Mutating a minibinder against a YolD-like family protein

The target is a YolD-like family protein from Flavobacteriales.

Target sequence: MQEVVKTKPQIIEKELIPQLKFPKELSHVQQEGLMEKLIEATKLGNIDHVKVAIVFEDSEGVKQVETTIWAAGLNYICLKGGMWLPIANIIKIETL

Starting binder: SLSEREREELEFLEKEREKLNRLVDELANADEKTLERIKRRLKRILKRLKEFGGDSEEFKDLMERVKDVIRFVEVEIEVLEAENQ

Co-folded model of the target and the binder:
Amino acid sequence: MQEVVKTKPQIIEKELIPQLKFPKELSHVQQEGLMEKLIEATKLGNIDHVKVAIVFEDSEGVKQVETTIWAAGLNYICLKGGMWLPIANIIKIETL
Amino acid sequence: SLSEREREELEFLEKEREKLNRLVDELANADEKTLERIKRRLKRILKRLKEFGGDSEEFKDLMERVKDVIRFVEVEIEVLEAENQ
């Protein structure tokens, strides 16, 4: 059993991400193998424009965006449209 | 069937997309020197796209993606430089 978010994420539009504040400490346990899943999702997004649900924590709580991942670096992922999410604040990723 | 111009654009886009995808695959394990090389190669892709001058939706999408990834790589470099201070 993986530890998962118990509260229902607030689904937001990815264009709102630049307005968000991200805490330095995550209050939820990250999905096991998250980096590998981000890399796989990036390949699917680049080949087939596959969207994923990305669940993350900002200063207000747990949120979700549904989008294509363009790239995964060491610290951030790049979303279609040029928004970025810090990997440290990503809780989990799910296929749609 | 596709016109000669449309066929040329599709072939060009396929080749440039493959180059982009290989560079993107390198990002997760790239140190600063590798990121700088990736940035230079991305900028060359962007230059070739501008010189080709296509206007299909696929062309515009790839152009936008390359621009997004260049800016992303610049941010990753800035983070690494800040960490080395």
């Amino acid at each position: 059993m993986q530890e998962v978010v118990k509260t229902k994420p607030q689904i937001i539009e990815k264009e709102l991400i630049p307005q968000l504040k991200f805490p330095k400490e995550l209050s939820h346990v990250q999905q096991e193998g998250l980096m590998e899943k981000l890399i796989e999702a990036t390949k699917l997004g680049n080949i087939d424009h596959v969207k994923v649900a990305i669940v993350f924590e900002d200063s207000e709580g747990v949120k979700q965006v549904e989008t294509t991942i363009w790239a995964a670096g060491l610290n951030y992922i790049c979303l279609k449209g040029g928004m970025w999410l810090p990997i440290a604040n990503i809780i989990k990723i799910e296929t749609l | 069937s596709l016109s000669e111009r449309e066929r040329e654009e599709l072939e060009f886009l396929e080749k440039e997309r493959e180059k982009l995808n290989r560079l993107v695959d390198e990002l997760a394990n790239a140190d600063e020197k590798t990121l700088e090389r990736i940035k230079r190669r991305l900028k060359r892709i962007l230059k070739r796209l501008k010189e080709f001058g296509g206007d299909s939706e696929e062309f515009k999408d790839l152009m936008e993606r390359v621009k997004d990834v260049i800016r992303f790589v610049e941010v990753e470099i800035e983070v690494l430089e800040a960490e080395n201070q």

No experiment backs the structures or binding outcomes here; all are computed predictions.

1. Alanine 28 to glycine plus glutamate 76 to arginine vs. the starting binder: a large predicted advantage to the start, which remained the working design. The binder's loop residue Ala28 had rested on target Ile39 and made a backbone hydrogen bond with Ala72. Its Glu76, in helix 3, had hydrogen-bonded to target Asn75 and the backbone of Asn75 and Tyr76. The variant could not be docked reliably, and the blame could not be divided between the mutations.

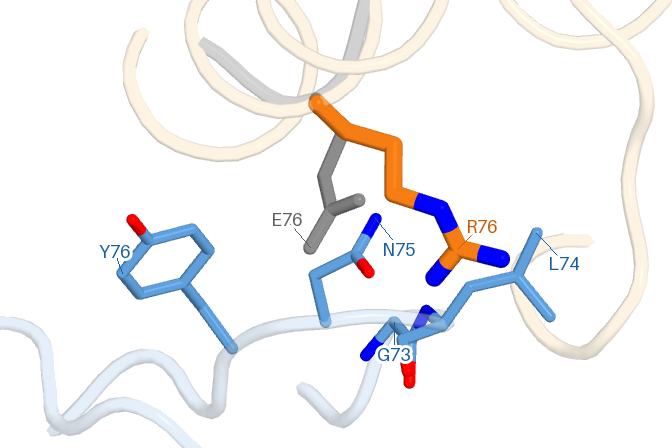
Glutamate 76 to arginine, overlaid on the earlier pose near target Gly73 to Tyr76, with the old side chain gray, the new one orange and the target blue. Only one of the repeated predictions is pictured each time, with dashes for its possible hydrogen bonds; the text counts only contacts that most of the models share.

2. The aspartate 68 to glutamine variant was predicted to engage the target about as strongly as the working design, which stayed. In helix 3, Gln68 still lay against target Trp70 and Gly82 but lost aspartate's hydrogen bonds to the Gly81 and Gly82 backbone. Meanwhile, binder Asp25 settled against target Lys43. Those hydrogen bonds appeared dispensable.

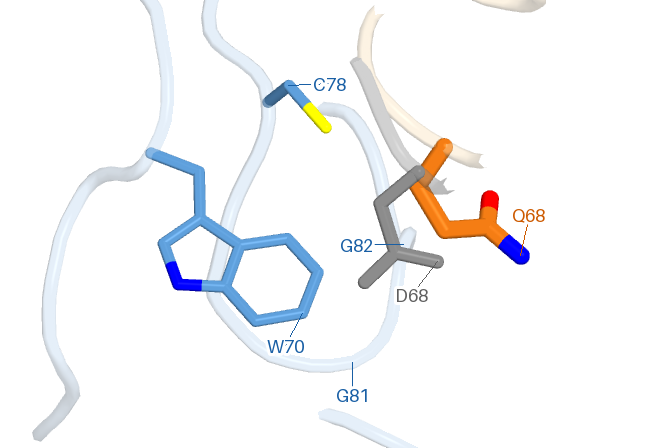
Aspartate 68 to glutamine, with target Trp70, Cys78, Gly81 and Gly82.

3. Here's the deal with glutamate 76 to lysine: it was predicted to bind far worse and was dropped. This mutation alone left the binder without a dependable pose. Backbone NH groups and an asparagine amide suit a hydrogen-bond acceptor like glutamate, so positively charged lysine, a donor, probably could not maintain the link to target Asn75 and Tyr76.

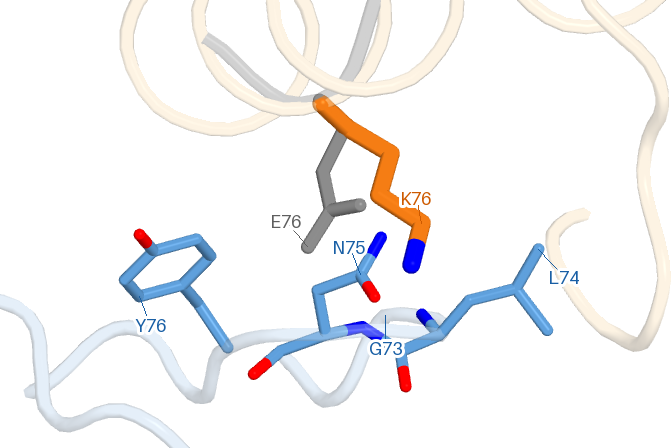
Glutamate 76 to lysine, overlaid on the earlier pose near target Gly73 to Tyr76.

4. Applied to the working design, valine 79 to isoleucine was binding-neutral in the prediction and was not kept. Valine, in helix 3, had only grazed target Asn75 and Tyr76. The larger isoleucine packed against them, but the added contact brought no evident benefit.

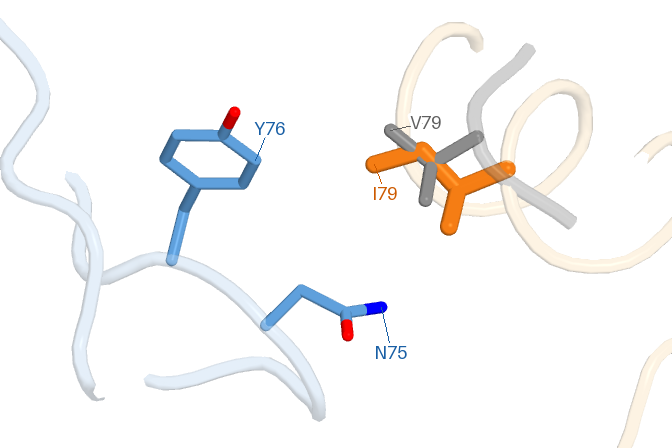
Valine 79 to isoleucine, with target Asn75 and Tyr76.

5. I'd call aspartate 61 to serine neutral for predicted binding, so the working design stood. Either side chain merely brushed target His49, suggesting that this helix 3 position was peripheral and its charge unimportant.

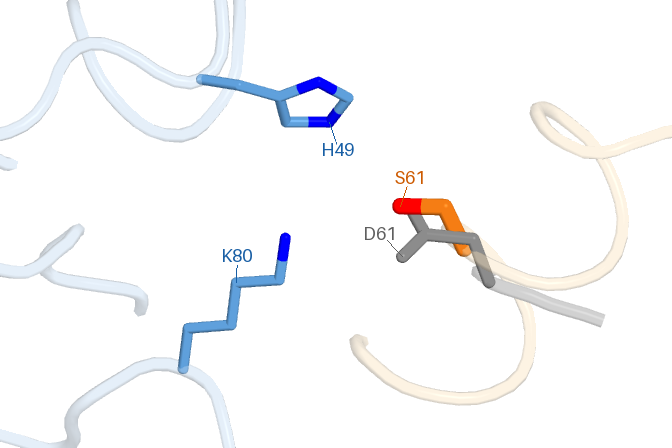
Aspartate 61 to serine, with target His49 and Lys80.

6. Leucine 27 to phenylalanine vs. the working design: predicted advantage to the working design. At the end of helix 1, leucine had skimmed the target from Ala71 to Leu74, whereas phenylalanine pressed on Ala71. A rigid ring may have been too bulky there, though the contacts did not establish that.

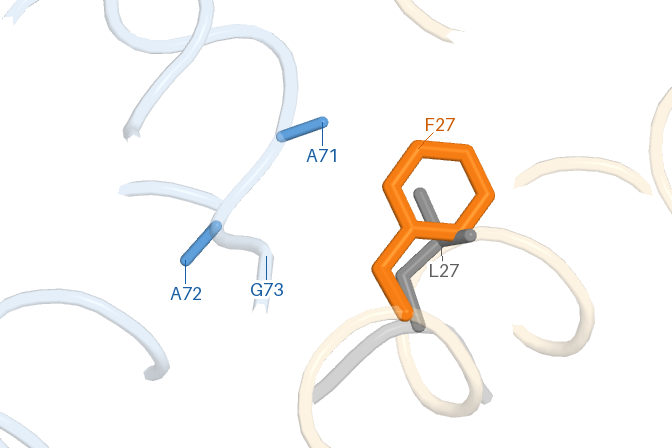
Leucine 27 to phenylalanine, with target Ala71, Ala72 and Gly73.

7. The variant with aspartate 61 to asparagine and phenylalanine 72 to tryptophan engaged the target less strongly in the model and was set aside. Binder Phe72, in helix 3, had nestled among target Ala71, Gly73, Tyr76, Ile77, Cys78 and Trp84. Tryptophan kept those neighbors, reached Ala72 and hydrogen-bonded to the Tyr76 backbone, while binder Glu76 and Val79 gained packing. However, Asn61 had no lasting target contact, and binder Asp68 lost its hydrogen bond to Gly82. The larger ring might have shifted the helix, but neither mutation was tested alone.

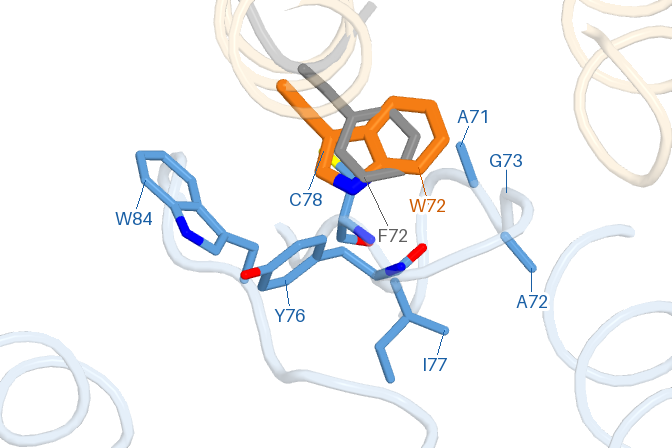
Phenylalanine 72 to tryptophan, with target Ala71 to Gly73, Tyr76 to Cys78, and Trp84.

8. With aspartate 25 to asparagine, the deal was about the same predicted binding, and it was not adopted. In helix 1, asparagine leaned on target Lys43, which aspartate had hardly reached, while binder Asp68 lost its hydrogen bond to the Gly81 backbone. A negative charge near that lysine seemed unnecessary.

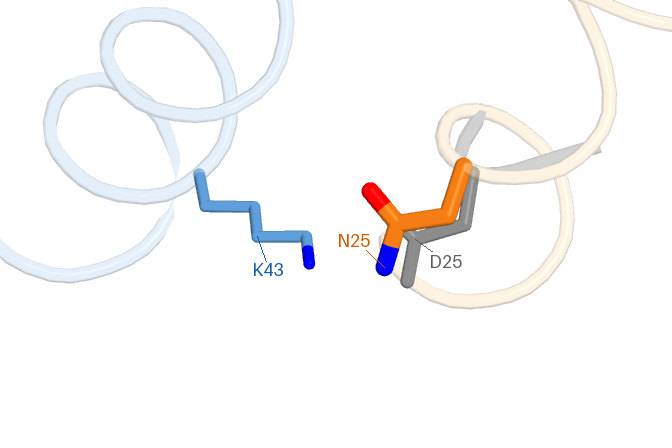
Aspartate 25 to asparagine, with target Lys43.

9. Applied together, arginine 65 to isoleucine and phenylalanine 72 to valine strongly disfavored predicted binding and were discarded. Binder Arg65, in helix 3, had hydrogen-bonded to target Asn46 and lain against it and Trp70. Isoleucine cannot make that bond, and valine would fill much less of the phenylalanine's site. No convincing complex emerged, and either loss could have been responsible.

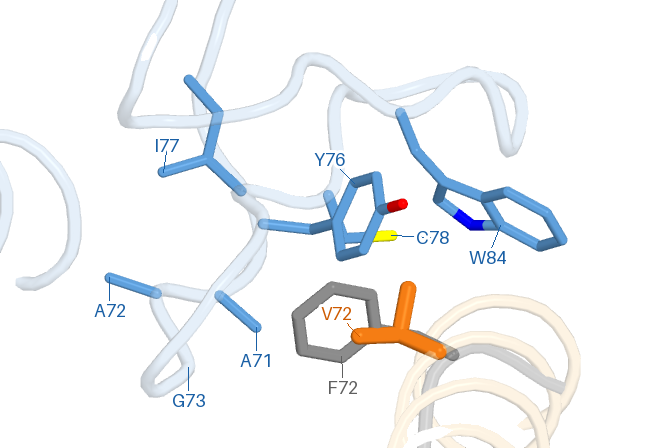
Phenylalanine 72 to valine, overlaid on the earlier pose near target Ala71 to Gly73, Tyr76 to Cys78, and Trp84.

10. I'd call leucine 27 to asparagine a draw for predicted binding, leaving the working design unchanged. Asparagine replaced leucine's glancing contacts with a hydrogen bond to the backbone of target Ala72. Taken with the phenylalanine result, this suggested that size mattered more here than hydrophobicity.

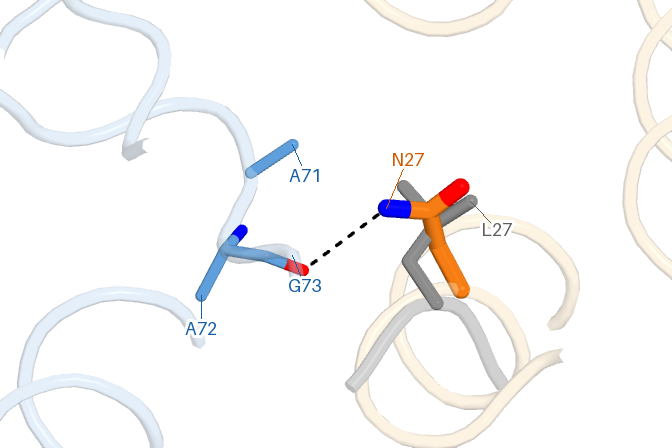
Leucine 27 to asparagine, with target Ala71, Ala72 and Gly73.

11. Alanine 28 to proline vs. the working design: predicted advantage to the variant, which became the working design. Proline has no backbone NH, and the hydrogen bond to target Ala72 disappeared. In exchange, its ring packed on Met35 as well as Ile39 in the target's helix. Better nonpolar contact, perhaps with a stiffer binder loop, probably outweighed the lost bond.

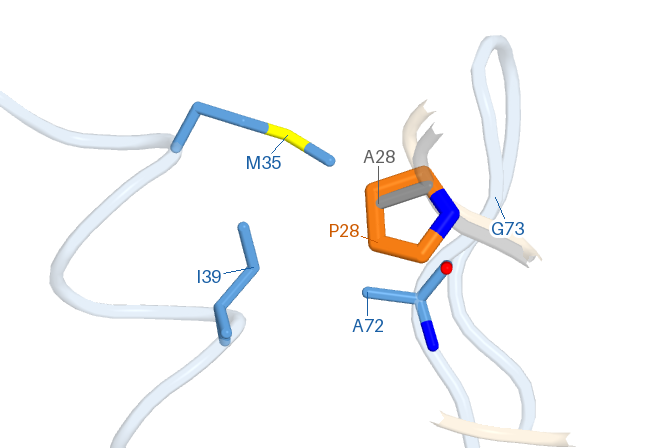
Alanine 28 to proline, with target Met35, Ile39, Ala72 and Gly73.

12. The variant with alanine 30 to methionine and phenylalanine 72 to tryptophan was predicted to engage the target far less strongly than the Pro28 working design, which stayed. Loop residue 30 only grazed target Leu74 before and after. Tryptophan again hydrogen-bonded to the target's Tyr76 backbone and reached Trp84, which phenylalanine no longer packed against in this design. Binder Asp68 and Glu76 also gained packing, so the contacts did not explain the decline. Tryptophan was the shared suspect with trial 7, though never isolated.

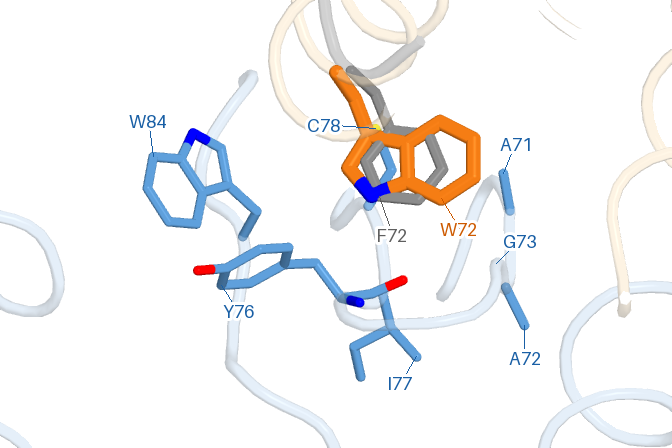
Phenylalanine 72 to tryptophan, with target Ala71 to Gly73, Tyr76 to Cys78, and Trp84.

13. Here's the deal with glutamate 76 to glutamine: predicted binding was far worse, so glutamate stayed. It had been packing on target Gly73 while hydrogen-bonding to Asn75 and Tyr76, and with glutamine the model found no reliable placement. Glutamine is nearly the same shape but is uncharged and swaps an acceptor oxygen for a donor, which pointed to the carboxylate itself as the requirement.

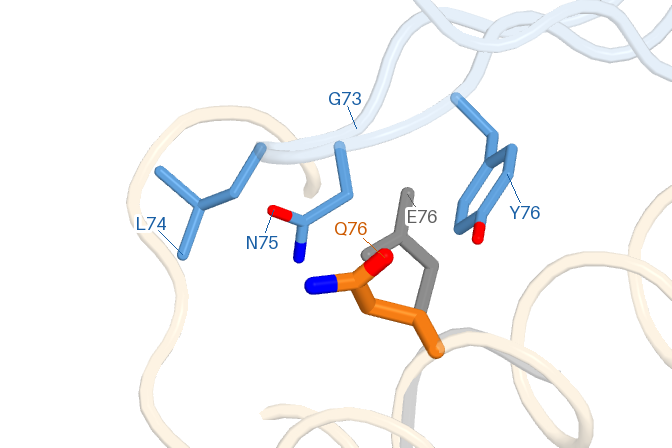
Glutamate 76 to glutamine, overlaid on the earlier pose near target Gly73 to Tyr76.

14. Applied to the working design, valine 75 to leucine favored predicted binding and was carried forward alongside Pro28. Valine had touched target Trp84 in the starting binder but by now made no consistent contact. Leucine reached from helix 3 to both Tyr76 and Trp84. That nonpolar packing, and perhaps leucine's greater preference for helices, apparently outweighed the loss of hydrogen bonds from binder Asp61 to target His49 and from Asp68 to Trp70.

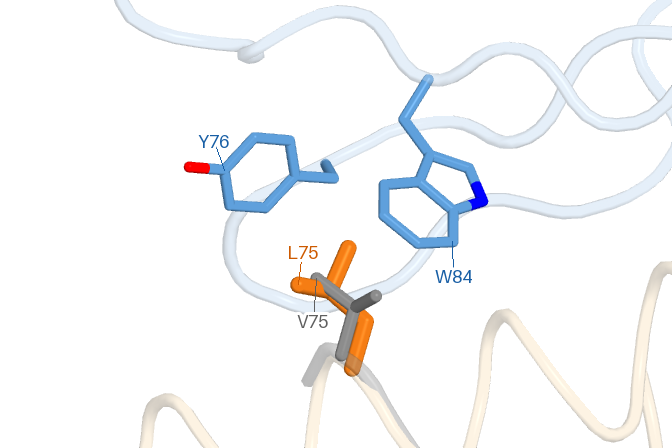
Valine 75 to leucine, with target Tyr76 and Trp84.

15. I'd call asparagine 21 to methionine plus glutamate 76 to histidine a big loser for predicted binding, and neither was kept. Binder Asn21, in helix 1, had only brushed target Asn46, whereas Glu76 had held the hydrogen bonds to Asn75 and Tyr76. The variant had no trustworthy pose. Losing the carboxylate was the likelier cause, given the lysine and glutamine results, but methionine could not be cleared.

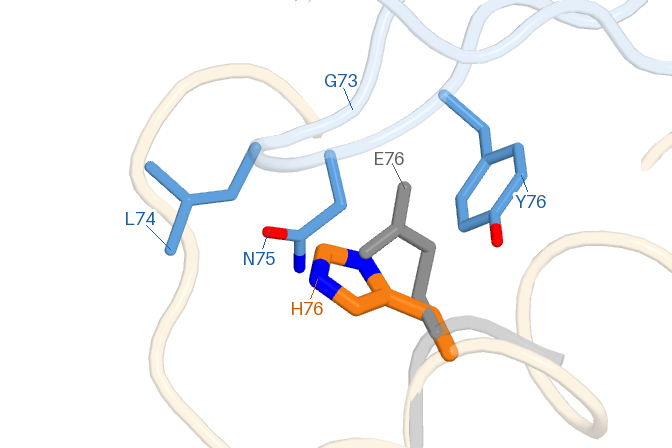
Glutamate 76 to histidine, overlaid on the earlier pose near target Gly73 to Tyr76.

16. Leucine 62 to phenylalanine plus aspartate 68 to alanine vs. the working design: predicted advantage to the variant, and both were kept. Residue 62, in helix 3, had no persistent target contact either way. Ala68 stayed against target Trp70 but gave up packing on Gly82 and the hydrogen bonds to the Gly81 and Gly82 backbone. The contacts did not account for the gain. Alanine might have steadied the helix or avoided burying a charge, or phenylalanine might have improved the binder's internal packing.

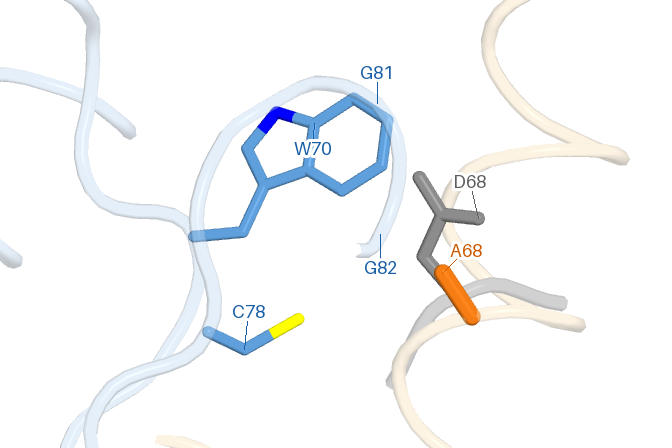
Aspartate 68 to alanine, with target Trp70, Cys78, Gly81 and Gly82.

That variant was the best overall, carrying Pro28, Phe62, Ala68 and Leu75. It had a confidently modelled interface and was predicted to bind far better than the start.

Final binder: SLSEREREELEFLEKEREKLNRLVDELPNADEKTLERIKRRLKRILKRLKEFGGDSEEFKDFMERVKAVIRFVELEIEVLEAENQ

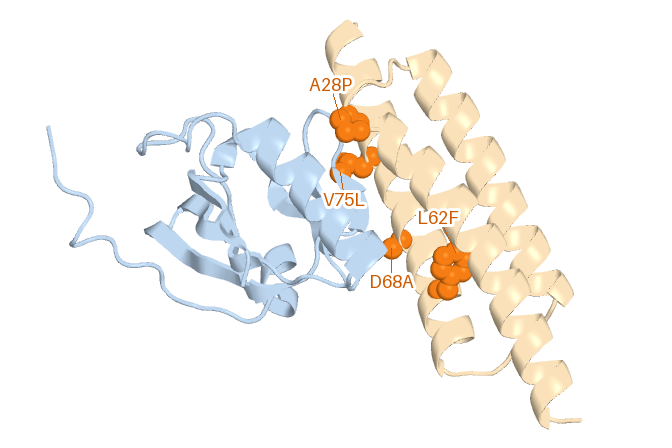
The final complex, with the target pale blue, the binder pale orange and the side chains that differ from the start as orange spheres.

For this target, the predictions favored an interface carried mainly by the binder's helix 3. Position 76 needed glutamate to hydrogen-bond to target Asn75 and Tyr76, and every variant replacing it fared far worse. Position 72 favored phenylalanine across the target's strands, although tryptophan and valine were tested only alongside other mutations. Arg65 looked worth keeping against Asn46 and Trp70, with the same caveat.

Around those anchors, the predictions favored modest nonpolar side chains: Leu75 against target Tyr76 and Trp84, Pro28 against Met35 and Ile39, and Ala68 against Trp70, the last supported only together with Phe62. Binder Val24 remained on target Ala71 but was never varied, and the single mutations at 25, 61 and 79 made little difference. The predictions argued against losing the carboxylate at 76, placing a bulky ring at 27, or assuming that more contacts meant a better design.